Researcher: The target is a Roadblock/LC7 domain-containing protein from Rhodanobacteraceae.

Target sequence: MNTIADKDYAAEAAVCQRHVDSLVATHTGIRGAVIATTDGFEIAAHVDSSVSVAKLAAMVSSLSALSEAVSRESKIGSSRDLMIDAESGRLLLVDASTGARKRVLAVLCDNRETLGQALWAVRSCREAILRELEGH

Starting minibinder: SREERIERLRFRLEIFKAFAARVLANGTDPETGIRFLENGNPISPEVFARAARIHRRNLIRRIEELE

In silico complex, binder last:
Amino acid sequence: MNTIADKDYAAEAAVCQRHVDSLVATHTGIRGAVIATTDGFEIAAHVDSSVSVAKLAAMVSSLSALSEAVSRESKIGSSRDLMIDAESGRLLLVDASTGARKRVLAVLCDNRETLGQALWAVRSCREAILRELEGH
Amino acid sequence: SREERIERLRFRLEIFKAFAARVLANGTDPETGIRFLENGNPISPEVFARAARIHRRNLIRRIEELE
Repeated sequence: MNTIADKDYAAEAAVCQRHVDSLVATHTGIRGAVIATTDGFEIAAHVDSSVSVAKLAAMVSSLSALSEAVSRESKIGSSRDLMIDAESGRLLLVDASTGARKRVLAVLCDNRETLGQALWAVRSCREAILRELEGH
Repeated sequence: SREERIERLRFRLEIFKAFAARVLANGTDPETGIRFLENGNPISPEVFARAARIHRRNLIRRIEELE
């Protein structure tokens, strides 16, 4: 276990956690959010206590990989976002990587948030996170 | 540890298999299924199935490499 690496992950987790908490608190239609590595490790989560963060992180990392495969096959360049639209709500995924450190931000919203509002909120949250993690 | 990494990959594989099965069984019909939109574009069931098979195979390969 590398003590320096542990400090870096702790600082990253703190930044990510503040932003996901703020996202859920300021948008009534956003029910939860998670940030995970593309290898399936949760970095931050704001979800109802009935939700398994480990299961959500695993699913989100796999959906991110699937989205990249689809982009490659469809010749549309890199995947920017993925939306899963269902009867009672939506799951939005956006890339939140910085260089070699691959991350995904996933947001669960219900139908009280319009698609445009949700996408704006998620992309704004991603930009704020990336700016704070790299703004040095 | 190696064993912890294997267990995590197996967990991801199980979660992904269950999810992919639900999507393929329910289709992408907005009324009865789940819609996938990447960069705003609908993903066909055929493309989803192929991408899902590739990802599942990659997870299995990673497990085999550690075992």

Modeller: All structures and binding changes here are computed predictions, unconfirmed by measurement.

Researcher: What does Arg12 to Gln do in the binder's first helix?

Modeller: It gives a better predicted binder. The starting design has no reliable placement, so its contacts are unknown. Gln12 hydrogen-bonds to the backbone of target Thr38 and to both backbone and side chain of Ser62, resting against Ala58. A neutral amide, able to donate and accept hydrogen bonds, seems to suit this spot. The edit is kept.

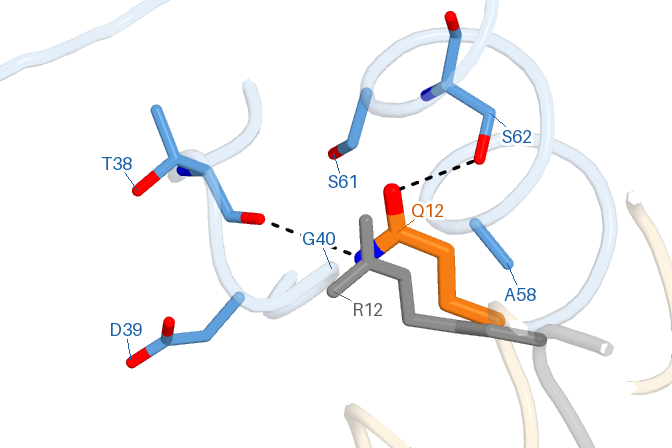
Binder Arg12 to Gln near target Thr38, Ala58 and Ser62, with the old side chain gray, the new one orange and target residues blue. Only one of the repeated predictions is pictured each time, with dashes for its possible hydrogen bonds; only those that persist from model to model count as bonds in the text.

Researcher: And Phe16 to Leu, a turn further along?

Modeller: Predicted affinity falls against the best design so far. Phe16 lies against target Ser62 and Leu66, whereas with leucine the binder's position becomes uncertain. The smaller side chain may cover that surface less well.

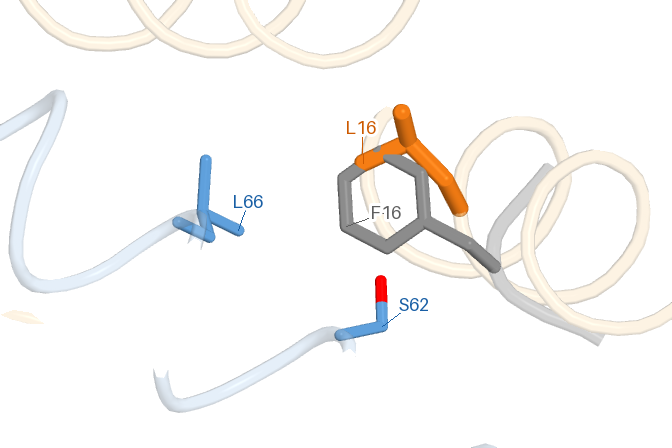
Binder Phe16 to Leu, with target Ser62 and Leu66.

Researcher: What about Arg8 to Gly, in the same helix?

Modeller: That is predicted to be damaging. Arg8 hydrogen-bonds to the backbone of target Gly40, leans on Phe41 and forms a salt bridge with Glu42. Glycine has no side chain for these jobs and tends to loosen helices. No dependable complex emerges.

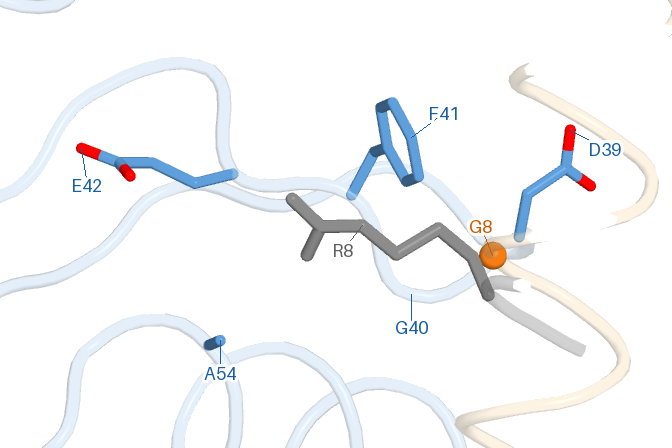
Binder Arg8 to Gly, with target Gly40, Phe41 and Glu42.

Researcher: How does Arg62 to Glu fare in the binder's second helix?

Modeller: It is a poorer predicted binder. The arginine hydrogen-bonds to target Thr38 and pairs with Asp39. The new binding mode is unresolved, but glutamate would plausibly repel that aspartate.

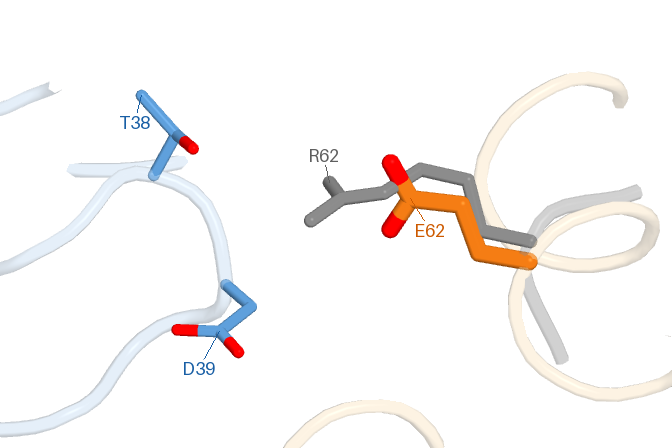
Binder Arg62 to Glu, with target Thr38 and Asp39.

Researcher: Suppose the edit is Phe16 to Tyr?

Modeller: Predicted affinity drops, and the placement is unreliable. Tyrosine keeps the ring that meets target Ser62 and Leu66, but adds a hydroxyl. Together with the leucine result, this suggests a preference for a ring with a nonpolar tip.

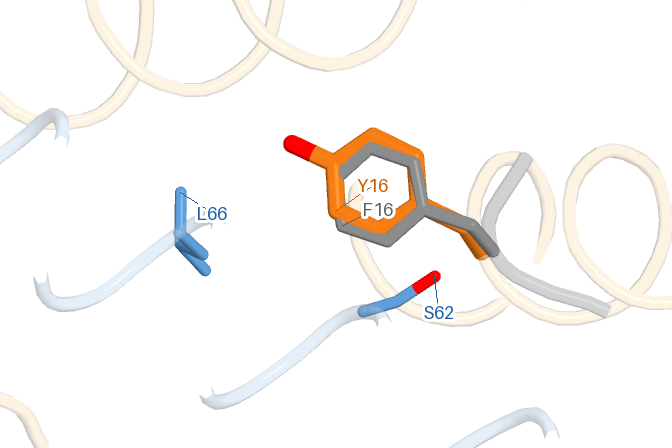
Binder Phe16 to Tyr, beside target Ser62 and Leu66.

Researcher: What happens with Glu38 to Asn, on the binder's strand?

Modeller: Predicted affinity rises sharply. Glu38 only grazes target Ser74. Asn38 hydrogen-bonds to Ser71, Ser79 and the backbone of Ser67, and touches Val70. Binder Arg35 and Leu37 gain backbone hydrogen bonds with target Asp85 and Met83, and binder Phe36 meets Ile84, though binder Arg62 loses its bond to the side chain of target Thr38. The shorter, uncharged residue apparently lets the two strands pair. This becomes the best design so far.

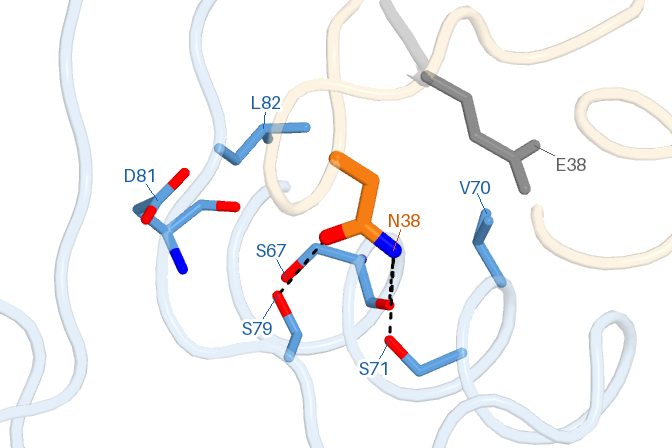
Binder Glu38 to Asn near target Ser67, Val70, Ser71 and Ser79, with the old binder laid onto the new pose.

Researcher: What about Ile34 to Leu, just before that strand, together with Leu37 to Phe within it?

Modeller: The pair is predicted to be advantageous, and both are carried forward. Leu34 keeps isoleucine's contact with target Ile84 and also reaches Ala86. Phe37, like leucine, lies against Met83 and bonds to its backbone. Binder Ala51 loses touch with target Leu66. Better nonpolar coverage may explain the gain, but neither edit can be credited alone.

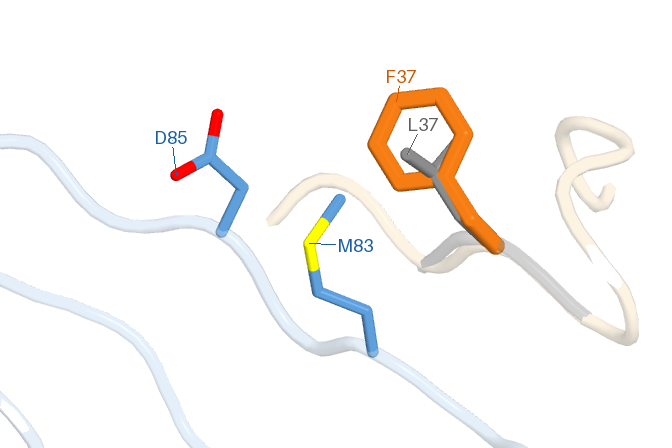
Binder Leu37 to Phe, with target Met83 and Asp85.

Researcher: And Ala51 to Lys, in the second helix?

Modeller: The design is a poorer predicted binder. Ala51 touches target Ala69, while lysine also reaches Leu66 and Val70 and forms a salt bridge with Glu73. However, binder Gln12 loses its packing and backbone bond with target Ser62, and binder Asn39 its bond to the backbone of Ser78. The long side chain may gain local contacts by displacing others.

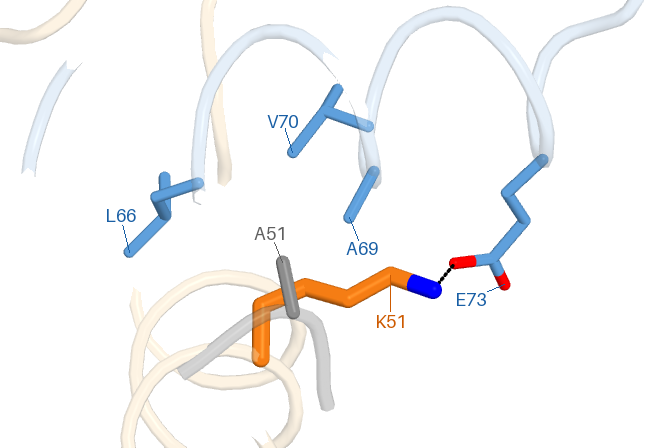
Binder Ala51 to Lys, with target Leu66, Ala69, Val70 and Glu73.

Researcher: What does Leu9 to Tyr do in the first helix?

Modeller: It lowers predicted affinity. Both residues rest on target Asp39, and tyrosine adds a hydrogen bond to it. But binder Gln12 loses its bonds to the backbones of target Thr38 and Ser62, perhaps because the larger ring nudges the helix.

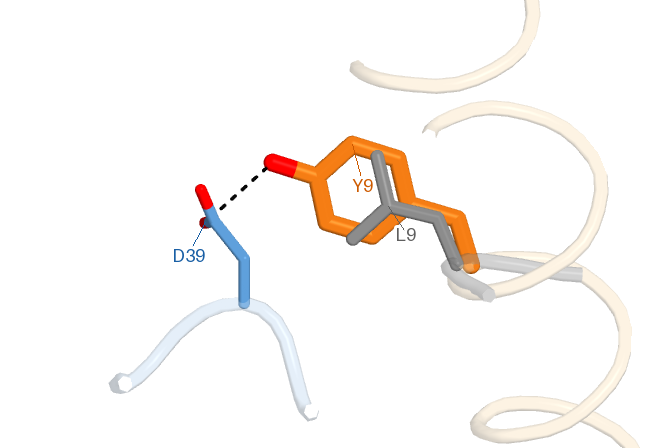
Binder Leu9 to Tyr, with target Asp39.

Researcher: How about Ile15 to Trp, on that same helix?

Modeller: That is predicted to be very damaging. Ile15 sits against target Lys55 and Met59, whereas tryptophan meets Met59, Ser62 and Leu63. Some contacts form elsewhere, but binder Leu9, Phe11 and Gln12 lose theirs with target Asp39, Ala54 and Thr38, respectively. The bulky ring probably forces the helix to reseat.

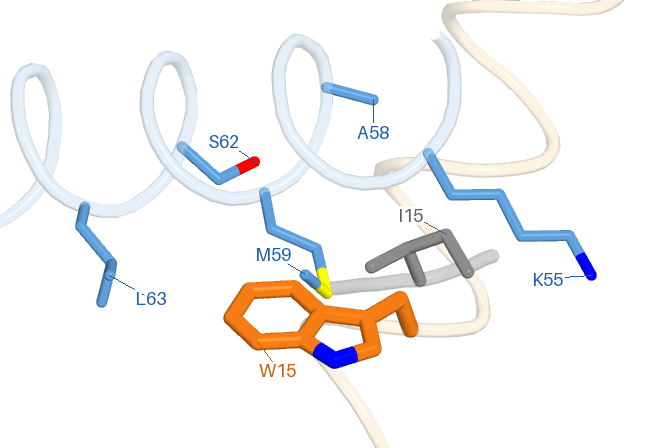
Binder Ile15 to Trp, with target Lys55, Met59, Ser62 and Leu63.

Researcher: And Arg50 to Val, in the second helix?

Modeller: It is predicted to be tolerated, with about the same result. Valine still touches target Glu73 but cannot make arginine's salt bridge, which therefore seems to contribute little. Arg50 stays.

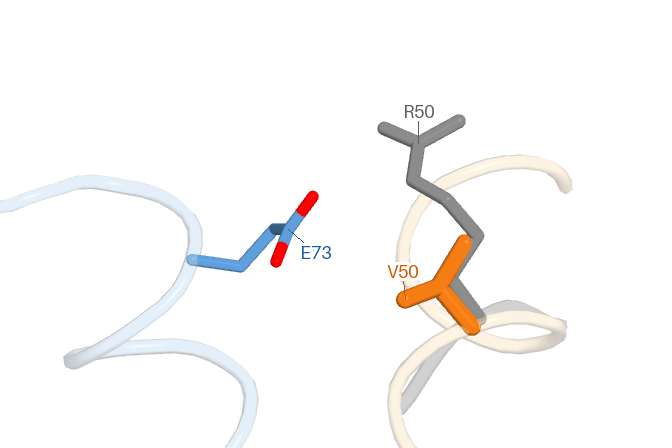
Binder Arg50 to Val, with target Glu73.

Researcher: What if Phe36 to Ile, on the strand, comes with Ala51 to Gly?

Modeller: Predicted affinity falls. Ile36 keeps the contact with target Ile84 and adds Leu82, while Gly51 only skims Leu66 and Ala69. Among other shifts, binder Phe16 leaves target Leu66 and binder Asn38 loses its bond to Ser79. Losing the ring or making the helix more flexible could each be responsible.

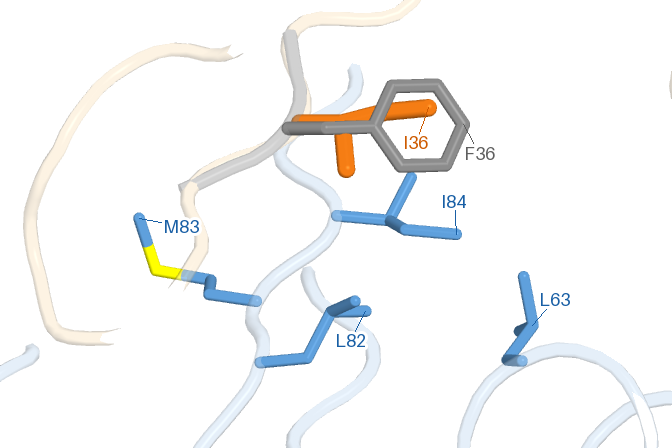
Binder Phe36 to Ile, with target Leu82 and Ile84.

Researcher: What does Gln12 to Arg do in the best design so far?

Modeller: It makes a much poorer predicted binder. Arginine trades the bonds with target Thr38 and Ser62 for ones with Ser61 and the backbone of Asp39. Binder Arg5 and Arg8 also lose their salt bridges with target Asp39 and Glu42. As the first design suggested, arginine seems too long or too charged here.

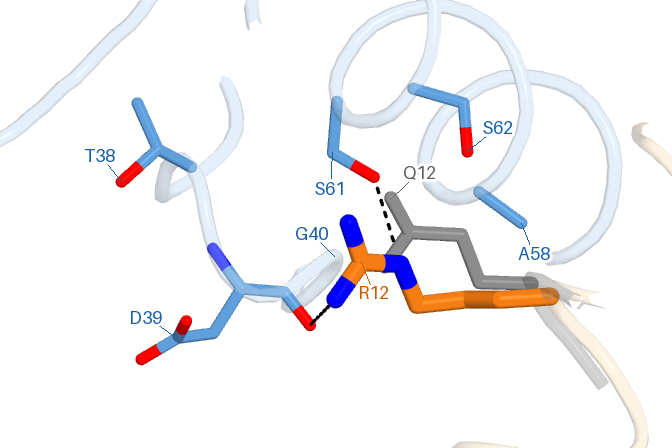
Binder Gln12 to Arg, with target Thr38, Asp39, Ser61 and Ser62.

Researcher: What about Gly40 to Arg, in the loop after the binder's strand, with His55 to Ser in its second helix?

Modeller: Predicted affinity falls steeply. Like glycine, Arg40 hardly engages the target, brushing only Asp81 and Leu119. His55 hydrogen-bonds to target Ser62 and lies against Ala65, whereas serine bonds to the backbone of Leu66. Binder Gln12 also loses its bonds to the Thr38 and Ser62 backbones. The interactions around Ser62 appear disrupted, though either edit could be the cause.

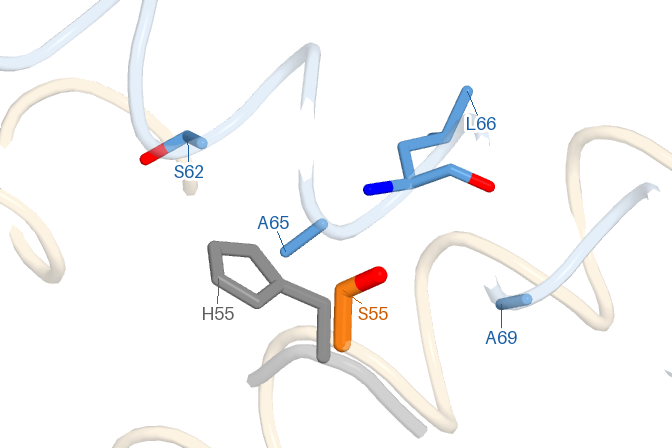
Binder His55 to Ser, with target Ser62, Ala65 and Leu66.

Researcher: And Gly40 to Leu with His55 to Phe?

Modeller: This pair is predicted to be strongly damaging too. Leu40 reaches target Leu119. Phe55 preserves the packing on Ser62 and Ala65 but cannot hydrogen-bond, and binder Gln12 loosens its hold on Ser62. Both pairs remove histidine's bond and the loop's flexible glycine, so those effects remain entangled.

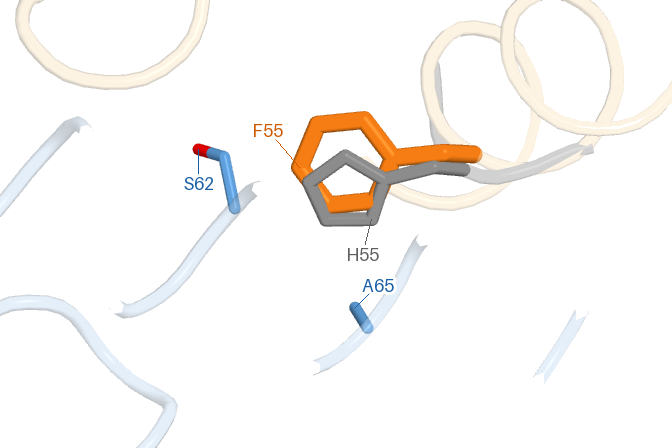
Binder His55 to Phe, with target Ser62 and Ala65.

Researcher: How does Gln12 to Asn fare alongside Asn39 to Leu, just after the strand?

Modeller: It is a far poorer predicted binder. The shorter Asn12 bonds to the backbone of target Asp39 instead of Thr38 and Ser62. Binder Asn39 hydrogen-bonds to the backbones of target Ser78, Arg80 and Asp81, while leucine finds no lasting contact. Binder Arg35 also loses its backbone pairing with Asp85. Both ends of the interface seem weakened, with each edit's share unknown.

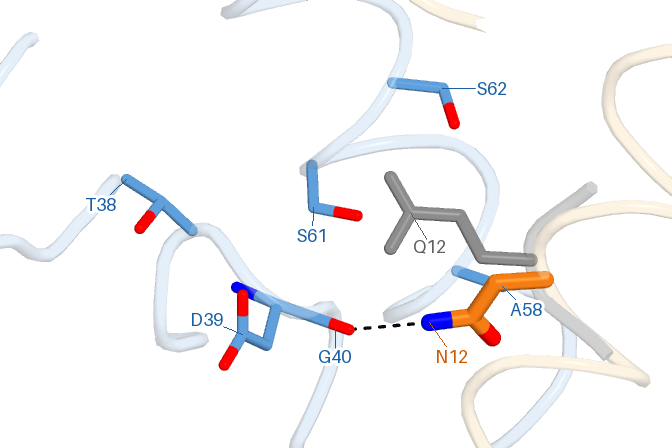
Binder Gln12 to Asn, with target Thr38, Asp39, Ala58 and Ser62.

Researcher: What about Arg8 to Ile?

Modeller: Predicted affinity drops greatly. Isoleucine touches target Gly40 and Phe41 but lacks arginine's hydrogen bond and its salt bridge with Glu42. Binder Arg5 and Leu9 also let go of target Asp39. Since glycine is unfavorable too, arginine's charged tip probably anchors this end of the helix.

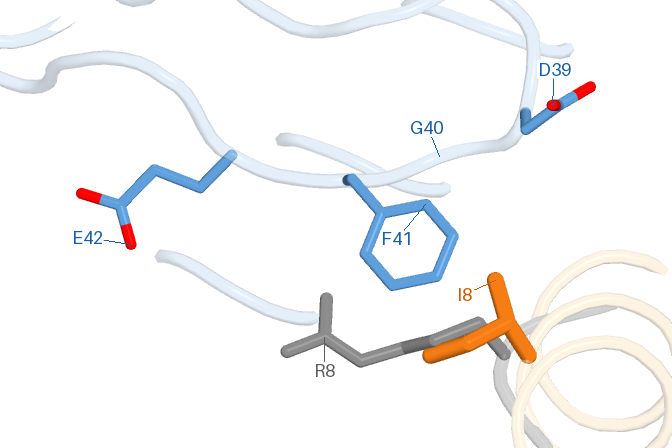
Binder Arg8 to Ile, with target Gly40, Phe41 and Glu42.

Researcher: And Arg35 to Gln, on the strand?

Modeller: Predicted affinity is essentially unchanged. Glutamine loses the packing against target Asp85 but keeps the backbone hydrogen bond, suggesting that the main chain matters most here. Arg35 is retained.

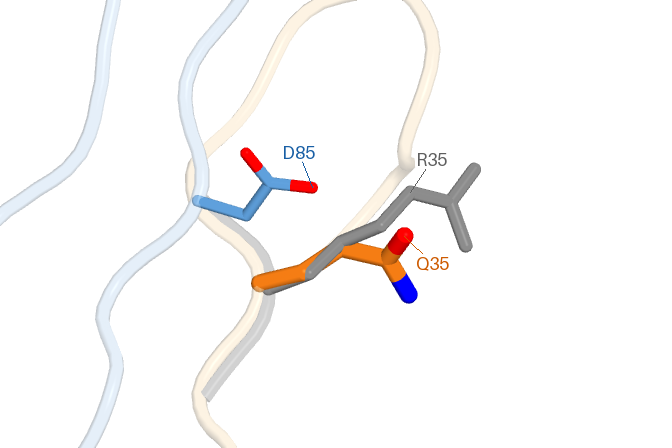
Binder Arg35 to Gln, with target Asp85.

Researcher: Which design is best overall?

Modeller: The one with Arg12 to Gln, Ile34 to Leu, Leu37 to Phe and Glu38 to Asn. It is a far better predicted binder than the start, with a confidently modelled interface.

Final sequence: SREERIERLRFQLEIFKAFAARVLANGTDPETGLRFFNNGNPISPEVFARAARIHRRNLIRRIEELE

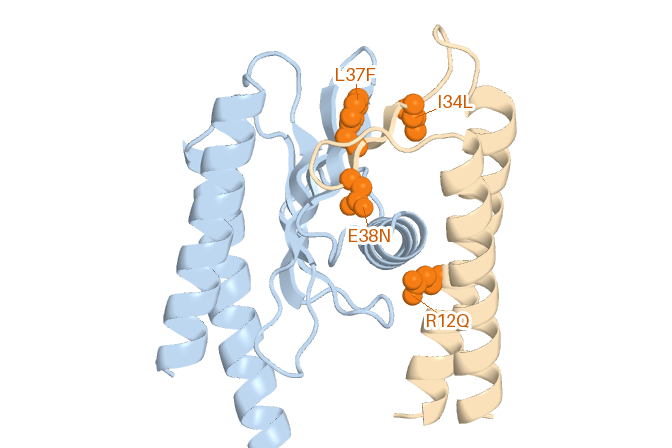
The final complex, with the target pale blue, the binder pale orange and side chains that differ from the start as orange spheres.

Researcher: What does this target want from a binder?

Modeller: The predictions favor a binder strand paired with target Met83 to Asp85, with nonpolar Leu34, Phe36 and Phe37 along it. They favor a short neutral amide at binder position 38, among the target's serines, and probably another at 39.

On the binder's helices, they favor Arg8 and Arg62 facing the target's acidic loop at Asp39 and Glu42, Gln12 linking target Thr38 and Ser62, and Phe16 against Leu66. His55 and Gly40 look worth keeping, although they are only changed together. The side chains at binder positions 35 and 50 appear more forgiving.

The predictions argue against arginine at binder position 12, glutamate at 38 or 62, and added bulk at 9, 15 or 51, where new local contacts come at the expense of existing hydrogen bonds.